# Minibinder variants against a Ligilactobacillus LXG domain-containing protein

The target is an LXG domain-containing protein from Ligilactobacillus.

Target sequence: MKKKADLGHYLQTITDILQATEDMGGNLNSYFDLANGVATDKKELSADQYAQIQESFSQGIEVYQQNMAKLEKISAPVAIIGPHKQLVKAYRDFVAGCEKMHASIDYSGQKIDGPAFKESEQEQSDAMDHVNAHIGRIMQRVG

Starting binder: EEEETAEERAKRRAREMKLFILALKVALKAIEKDDEEAIQLLFRISRLVVRRLRSYGPGASEEEVEAFREYVEELLQ

Predicted starting complex, target first:
């Protein structure tokens, strides 16, 4: 009974974190597209658009940092401690990539450091591939 | 032997995360049951969702993936 409840709490927390990550990614997608247009196609954006990207990226990073704190805090069942630690590291790398992308944008100067932006995108991409892989390892060990 | 674009990789990652969320929801449903046979069946379904996720190649359509997702969610009813 307590072992079943502990697993339930763990899986619910992981589910909530992944759902929040997916939902925020969807909310940020249009703002990412605007910034990517500047970084890759040298498009120009208005001051209002830069302000919207700044607000949205800041909000997204706050959600991701809260998720990271939950992952760092929760106790994983013994059978999945290894994959859980790897999941935490991958999620931490994802957050760092998001912070790097945010930092690549000079919002007041209305410029984006294209190479830094693209590097941060790759870091987020690689980290999320690792998140998915470690979730898969966790799912194969439960039950 | 076509190489996956960055856009295709992003779509595949999002698809994978959505299916992992589904697999987790099935596993949570299993934990709610008192019947060991029902628990094991639901965990088996959760693992099948993960296996189906891994079988999708770069050519899988979003409609095919969504149809599978809807089918599993209907089973959770």

All structures and binding outcomes here are computed predictions, not measurements.

## 1. Variant A23->K, L28->E

With A23->K and L28->E in its first helix, the binder is predicted to bind far worse. Originally, A23 only grazes target M139, while L28 rests against target G8, L11, Q12 and T15. The variant has no reliable modelled pose, so neither new charge can be singled out. The starting binder remains the working design.

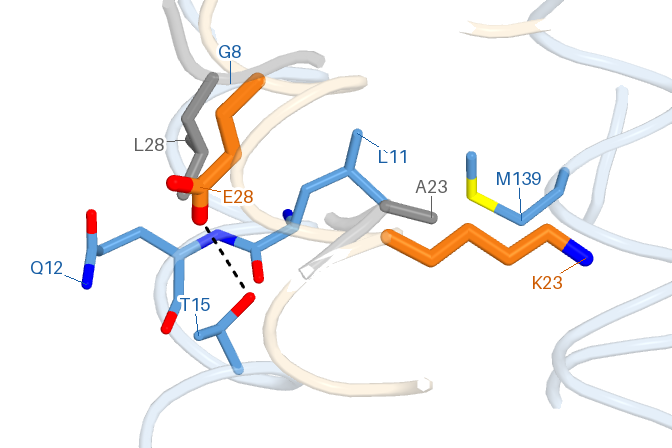
L28->E and A23->K near target G8, L11, Q12, T15 and M139, with old side chains gray, new ones orange and target residues blue. Dashes in these pictures mark polar contacts in a single prediction; only those that persist from model to model count as bonds in the text.

## 2. Variant R13->Q, L24->M

The predicted effect of R13->Q and L24->M, both in helix 1, is positive. Q13 gives up arginine's salt bridge to target D129 but hydrogen-bonds to it, and to the side chain and backbone of target S125. M24 keeps leucine's contacts with target I14, T15 and M139 and adds L18, suggesting that a longer, flexible side chain suits this nonpolar patch. Either replacement may be responsible, and both enter the working design.

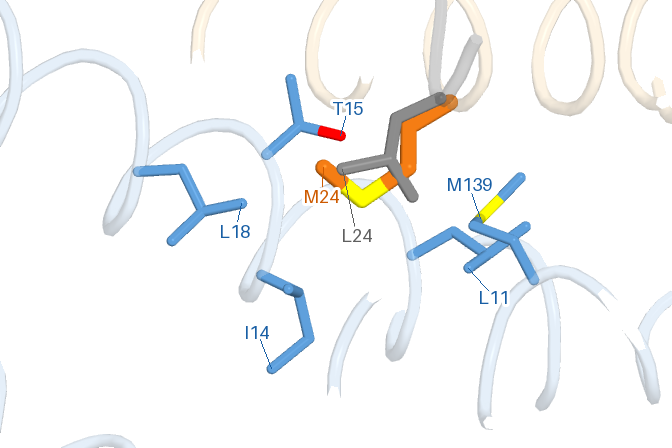
L24->M beside target L11, I14, T15, L18 and M139.

## 3. Variant R12->M, Q13->R, R54->D

This variant combines R12->M and Q13->R in helix 1 with R54->D in helix 2, and is predicted to bind worse. R13 regains its salt bridge to target D129, but M12 loses the one R12 made there. D54 gives up faint contacts with target G136 and Q140. Shifting the positive charge from 12 to 13 may be a poor trade, though the new acid is a confounder. None is kept.

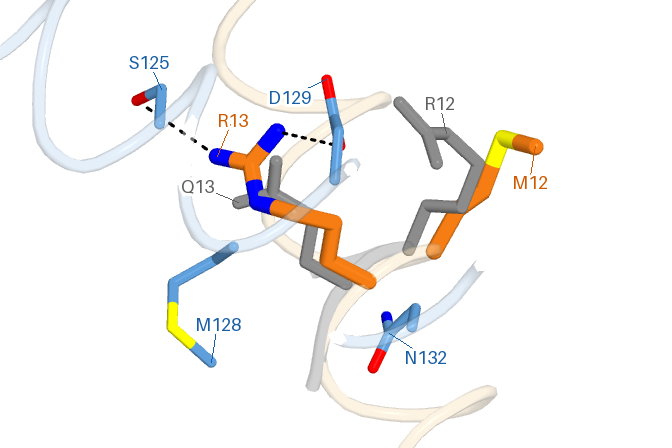
Q13->R and R12->M with target S125, M128, D129 and N132.

## 4. Variant E16->Y, F20->S, I31->H

Replacing E16->Y, F20->S and I31->H along helix 1 has a negative predicted effect. Y16 leans on target N132 without glutamate's hydrogen bond. S20 touches target M139 but leaves N132, I135 and G136, which the phenyl ring covered. H31 retains contact with target K4, L7 and G8 and adds backbone hydrogen bonds. Losing the ring is a plausible cost, and the working design stands.

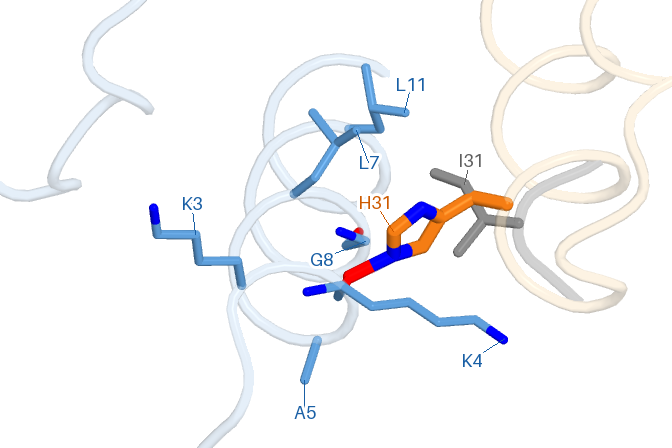
I31->H among target K4, L7, G8 and L11.

## 5. Variant A14->N, M24->Q

With A14->N and M24->Q in helix 1, the binder is predicted to bind worse. N14 gains a hydrogen bond to target E22, which alanine hardly reached. Q24 hydrogen-bonds to target T15 and still meets M139, but loses methionine's packing against I14 and L18. The new polar bonds probably do not repay the lost hydrophobic contact. Both are dropped.

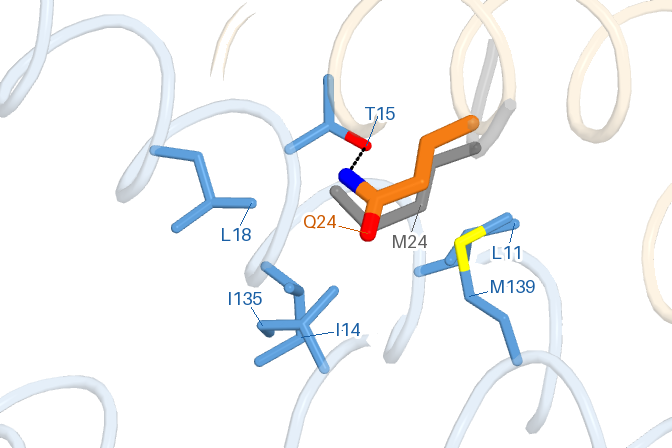
M24->Q facing target I14, T15, L18, I135 and M139.

## 6. Variant R9->Q, I21->M, R54->W

R9->Q and I21->M in helix 1, together with R54->W in helix 2, have a strongly negative predicted effect. In the working design, R9 forms salt bridges with target D126 and D129, I21 sits against target L18 and Q19, and R54 is peripheral. Glutamine cannot make those salt bridges, but the variant's placement is too uncertain to show what changes. It is set aside.

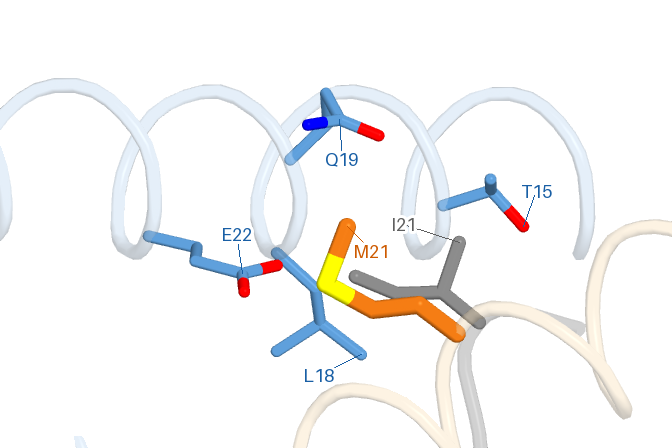
I21->M near target T15, L18, Q19 and E22.

## 7. Variant I31->Y, I39->D, R54->S

The binder carrying I31->Y in helix 1 and I39->D and R54->S in helix 2 is predicted to bind worse. Y31 keeps target K4 and L7 but loses G8, perhaps because the ring fits less closely there. D39, like isoleucine, only brushes target K4, and S54 makes no lasting contact. A new hydrogen bond from binder K25 to target Q19 apparently does not compensate. Nothing carries forward.

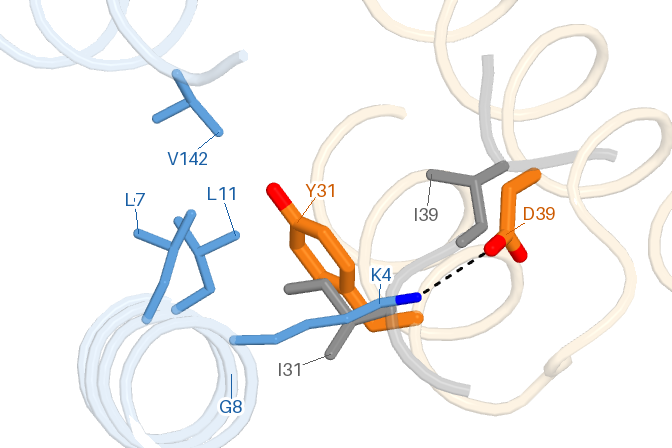
I31->Y and I39->D with target K4, L7, G8, L11 and V142.

## 8. Variant A6->K, A14->S, K33->S

With A6->K and A14->S in helix 1 and K33->S in the following loop, the binder is predicted to bind better. Both alanines scarcely reached the target. Now K6 forms a salt bridge with target E121, and S14 hydrogen-bonds to target E22. S33 loses a backbone hydrogen bond to target K4, while binder F20 gains contact with target M139. Pairing with the two acids plausibly helps, though no replacement is tested alone. All three join the working design.

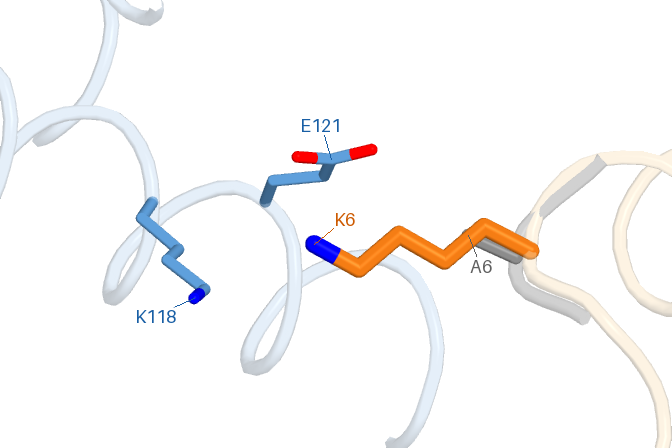
A6->K beside target K118 and E121.

## 9. Variant E16->M, M17->I, S46->T

The predicted effect is negative for E16->M and M17->I in helix 1 with S46->T in helix 2. M16 removes an acid lying near target D129, but also the hydrogen bond to target N132. I17 keeps target L18, E22 and M128 and trades T21 for N132. T46, like serine, grazes target M139. The lost hydrogen bond may outweigh the relief of repulsion. The working design is unchanged.

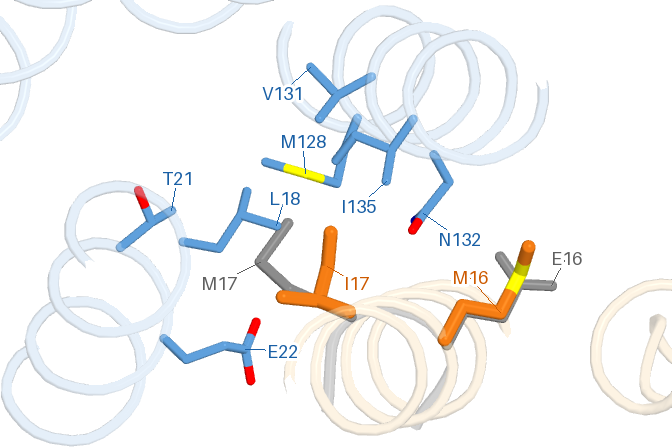
M17->I and E16->M with target L18, T21, E22, M128 and N132.

## 10. Variant M17->I, R54->M, L76->I

Combining M17->I, R54->M and L76->I, one in each helix, leaves predicted binding about the same. I17 holds target L18 and M128 while losing T21 and E22. Neither M54 nor I76 steadily engages the target. Isoleucine thus seems tolerated at 17, which points toward the other replacements in variant 9. These three are not adopted.

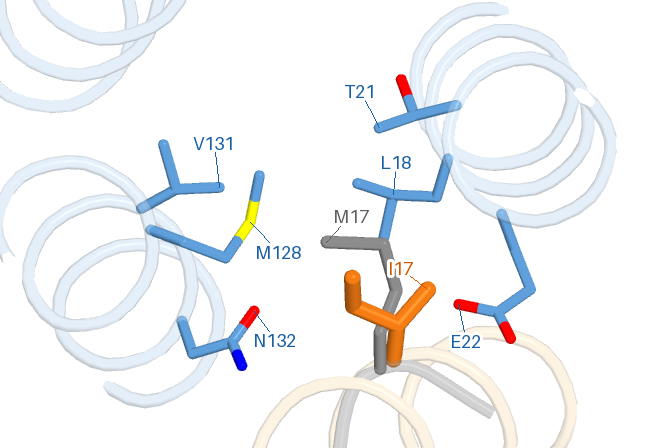
M17->I amid target L18, T21, E22 and M128.

## 11. Variant I31->L, S46->T

With I31->L at the end of helix 1 and S46->T in helix 2, the binder is predicted to bind worse. L31 keeps target K4 and L7 and gains a backbone hydrogen bond to K4, but loses G8. Position 46 remains marginal to target M139. Isoleucine's branching may fit better, although S46->T also appeared in variant 9 and could contribute. Neither is retained.

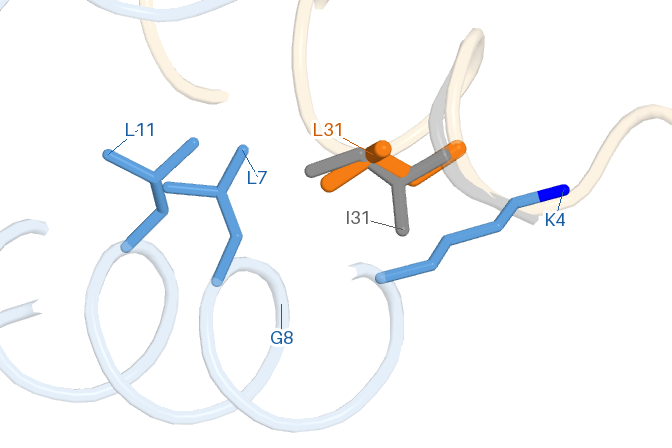
I31->L against target K4, L7, G8 and L11.

## 12. Variant L28->I, R54->M

L28->I in helix 1 and R54->M in helix 2 give a negative predicted effect. I28 keeps target L11 and Q12 but no longer reaches G8, and M54 just brushes target Q140. Binder F20 also loses target M139. Since R54->M seemed tolerated in variant 10, the altered shape at 28 is the likelier cause. The variant is dropped.

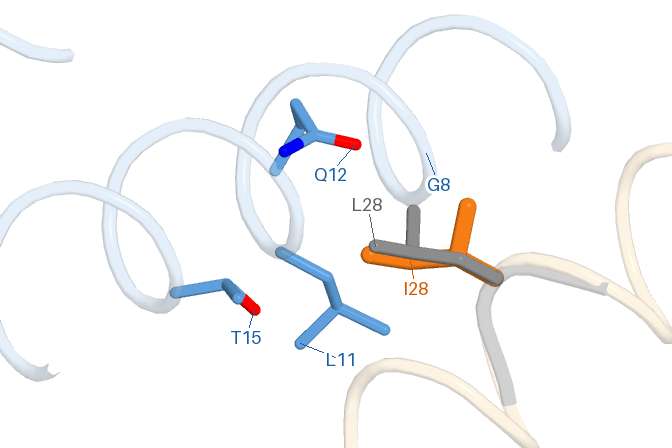
L28->I next to target G8, L11, Q12 and T15.

## 13. Variant R12->K, L28->A

After R12->K and L28->A in helix 1, the binder is predicted to bind far worse. K12 keeps the charge but not the salt bridge to target D129, possibly for lack of reach. A28 retains only a trace of contact with target L11, leaving G8 and Q12 behind. Either loss could matter, despite a new hydrogen bond from binder K6 to target Q122. The working design stays.

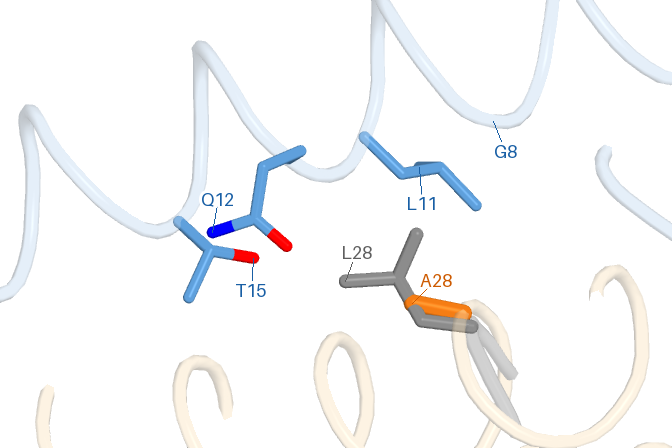
L28->A opposite target G8, L11, Q12 and T15.

## 14. Variant E16->D, L28->E

The helix 1 pair E16->D and L28->E has an essentially neutral predicted effect. The shorter D16 loses the hydrogen bond to target N132 but also withdraws from target D129. E28 loses target G8, yet still lies against L11 and Q12 and hydrogen-bonds to T15, which may compensate. Glutamate can therefore be accommodated here, shifting suspicion in variant 1 toward A23->K, though the backgrounds differ. Neither is carried forward.

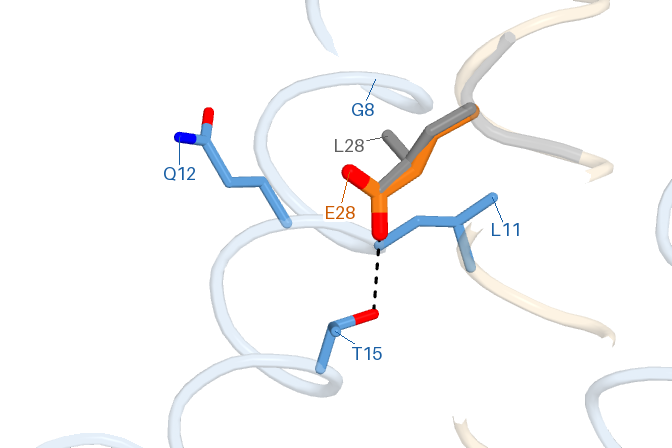
L28->E alongside target G8, L11, Q12 and T15.

## 15. Variant E16->D, F20->N, R54->L

A binder with E16->D and F20->N in helix 1 and R54->L in helix 2 is predicted to bind worse. D16 touches target N132 without a hydrogen bond, and L54 skims target Q140. N20 hydrogen-bonds to target N132 and keeps I135, but loses G136 and M139. With D16 apparently tolerated in variant 14, the missing aromatic surface is the main suspect. None is kept.

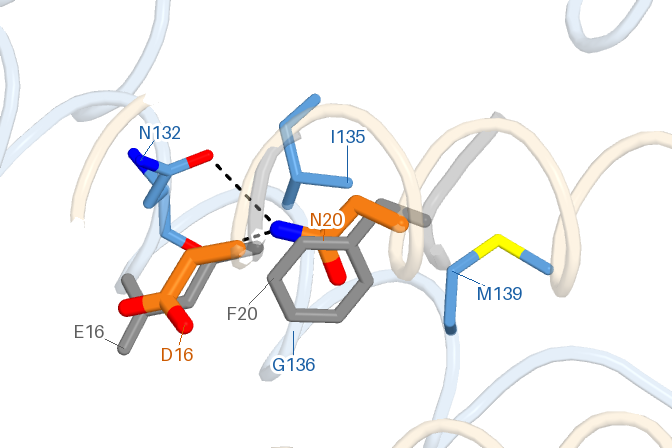
F20->N and E16->D with target N132, I135, G136 and M139.

## 16. Variant E16->F, K18->I, R47->A

For E16->F and K18->I in helix 1 with R47->A in helix 2, the predicted effect is strongly negative. F16 loses the hydrogen bond to target N132. I18 still meets target E22 but offers no complementary charge, and A47 loses faint contacts with target V142 and G143. These modest contact changes do not explain so large a drop. The working design holds.

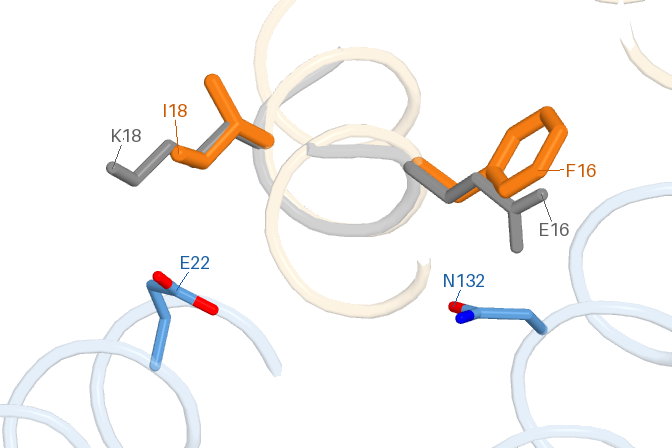
E16->F and K18->I near target N132 and E22.

## 17. Variant R12->I, S14->A, S46->G

With R12->I and S14->A in helix 1 and S46->G in helix 2, the binder is predicted to bind far worse. I12 loses the salt bridge to target D129, and A14 the hydrogen bond to target E22. G46 gives up a slight contact with target M139 and may loosen its helix. The two polar losses are plausible contributors, and the variant is discarded.

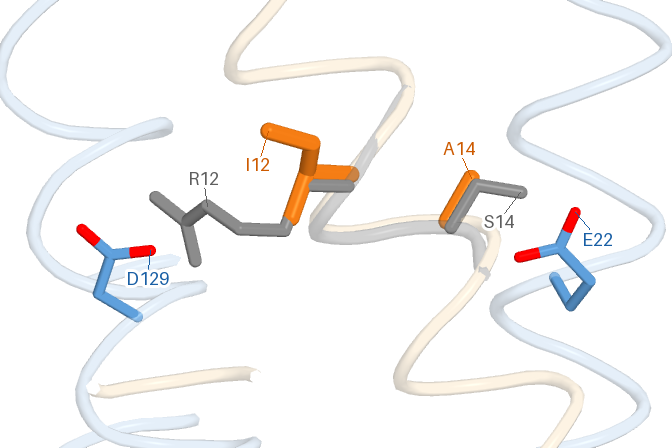
S14->A and R12->I with target E22 and D129.

## 18. Variant V50->L, R54->H

The helix 2 replacements V50->L and R54->H have a negative predicted effect. L50 contacts target M139 as valine did, while H54 loses the light touch on target G136 and Q140. Binder F20 loses target M139, and binder F43 loses target V142, so the larger leucine may disturb neighbouring packing. Neither is adopted.

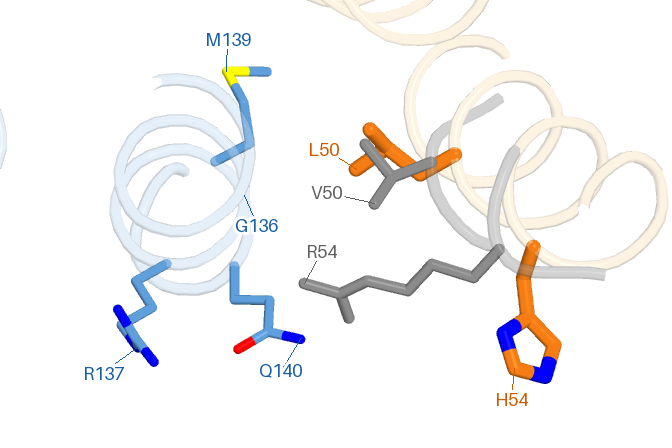
V50->L and R54->H near target G136, R137, M139 and Q140.

## The final design and what the target favors

The best design is variant 8, carrying A6->K, R13->Q, A14->S, L24->M and K33->S. It is predicted to bind better than the starting binder, with a confidently modelled interface.

Final binder: EEEETKEERAKRQSREMKLFILAMKVALKAIESDDEEAIQLLFRISRLVVRRLRSYGPGASEEEVEAFREYVEELLQ

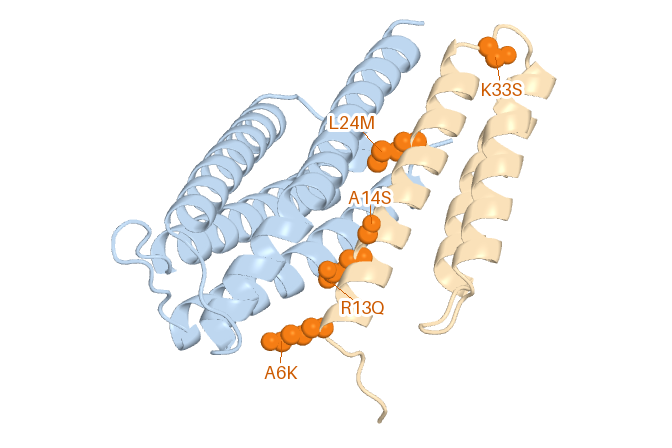
The final complex, with the target pale blue, the binder pale orange and side chains that differ from the start as orange spheres.

The predictions favor a first helix that is polar at one end and hydrophobic toward the other. At the polar end, binder K6 pairs with target E121, R9 with target D126 and D129, and R12 with target D129. Every variant replacing either arginine is predicted to bind worse. Binder Q13, S14 and E16 supply hydrogen bonds to target S125, E22 and N132, respectively.

Further along, the predictions favor an aromatic ring at binder position 20 over target I135, G136 and M139, and methionine at 24 against target I14 and L18. Binder M17 and I21 flank target L18, while L28 and I31 cover the surface around target G8. Isoleucine at 17 and glutamate at 28 appear tolerable. From helix 2, F43 meets target V142 and V50 meets target M139.

The changes to avoid, on these predictions, are polar side chains at binder positions 20 and 24, hydrophobic ones at 16, and alanine at 28. Even conservative swaps at 28, 31 and 50 accompany poorer predicted binding. Because every variant combines replacements, these preferences remain inferences.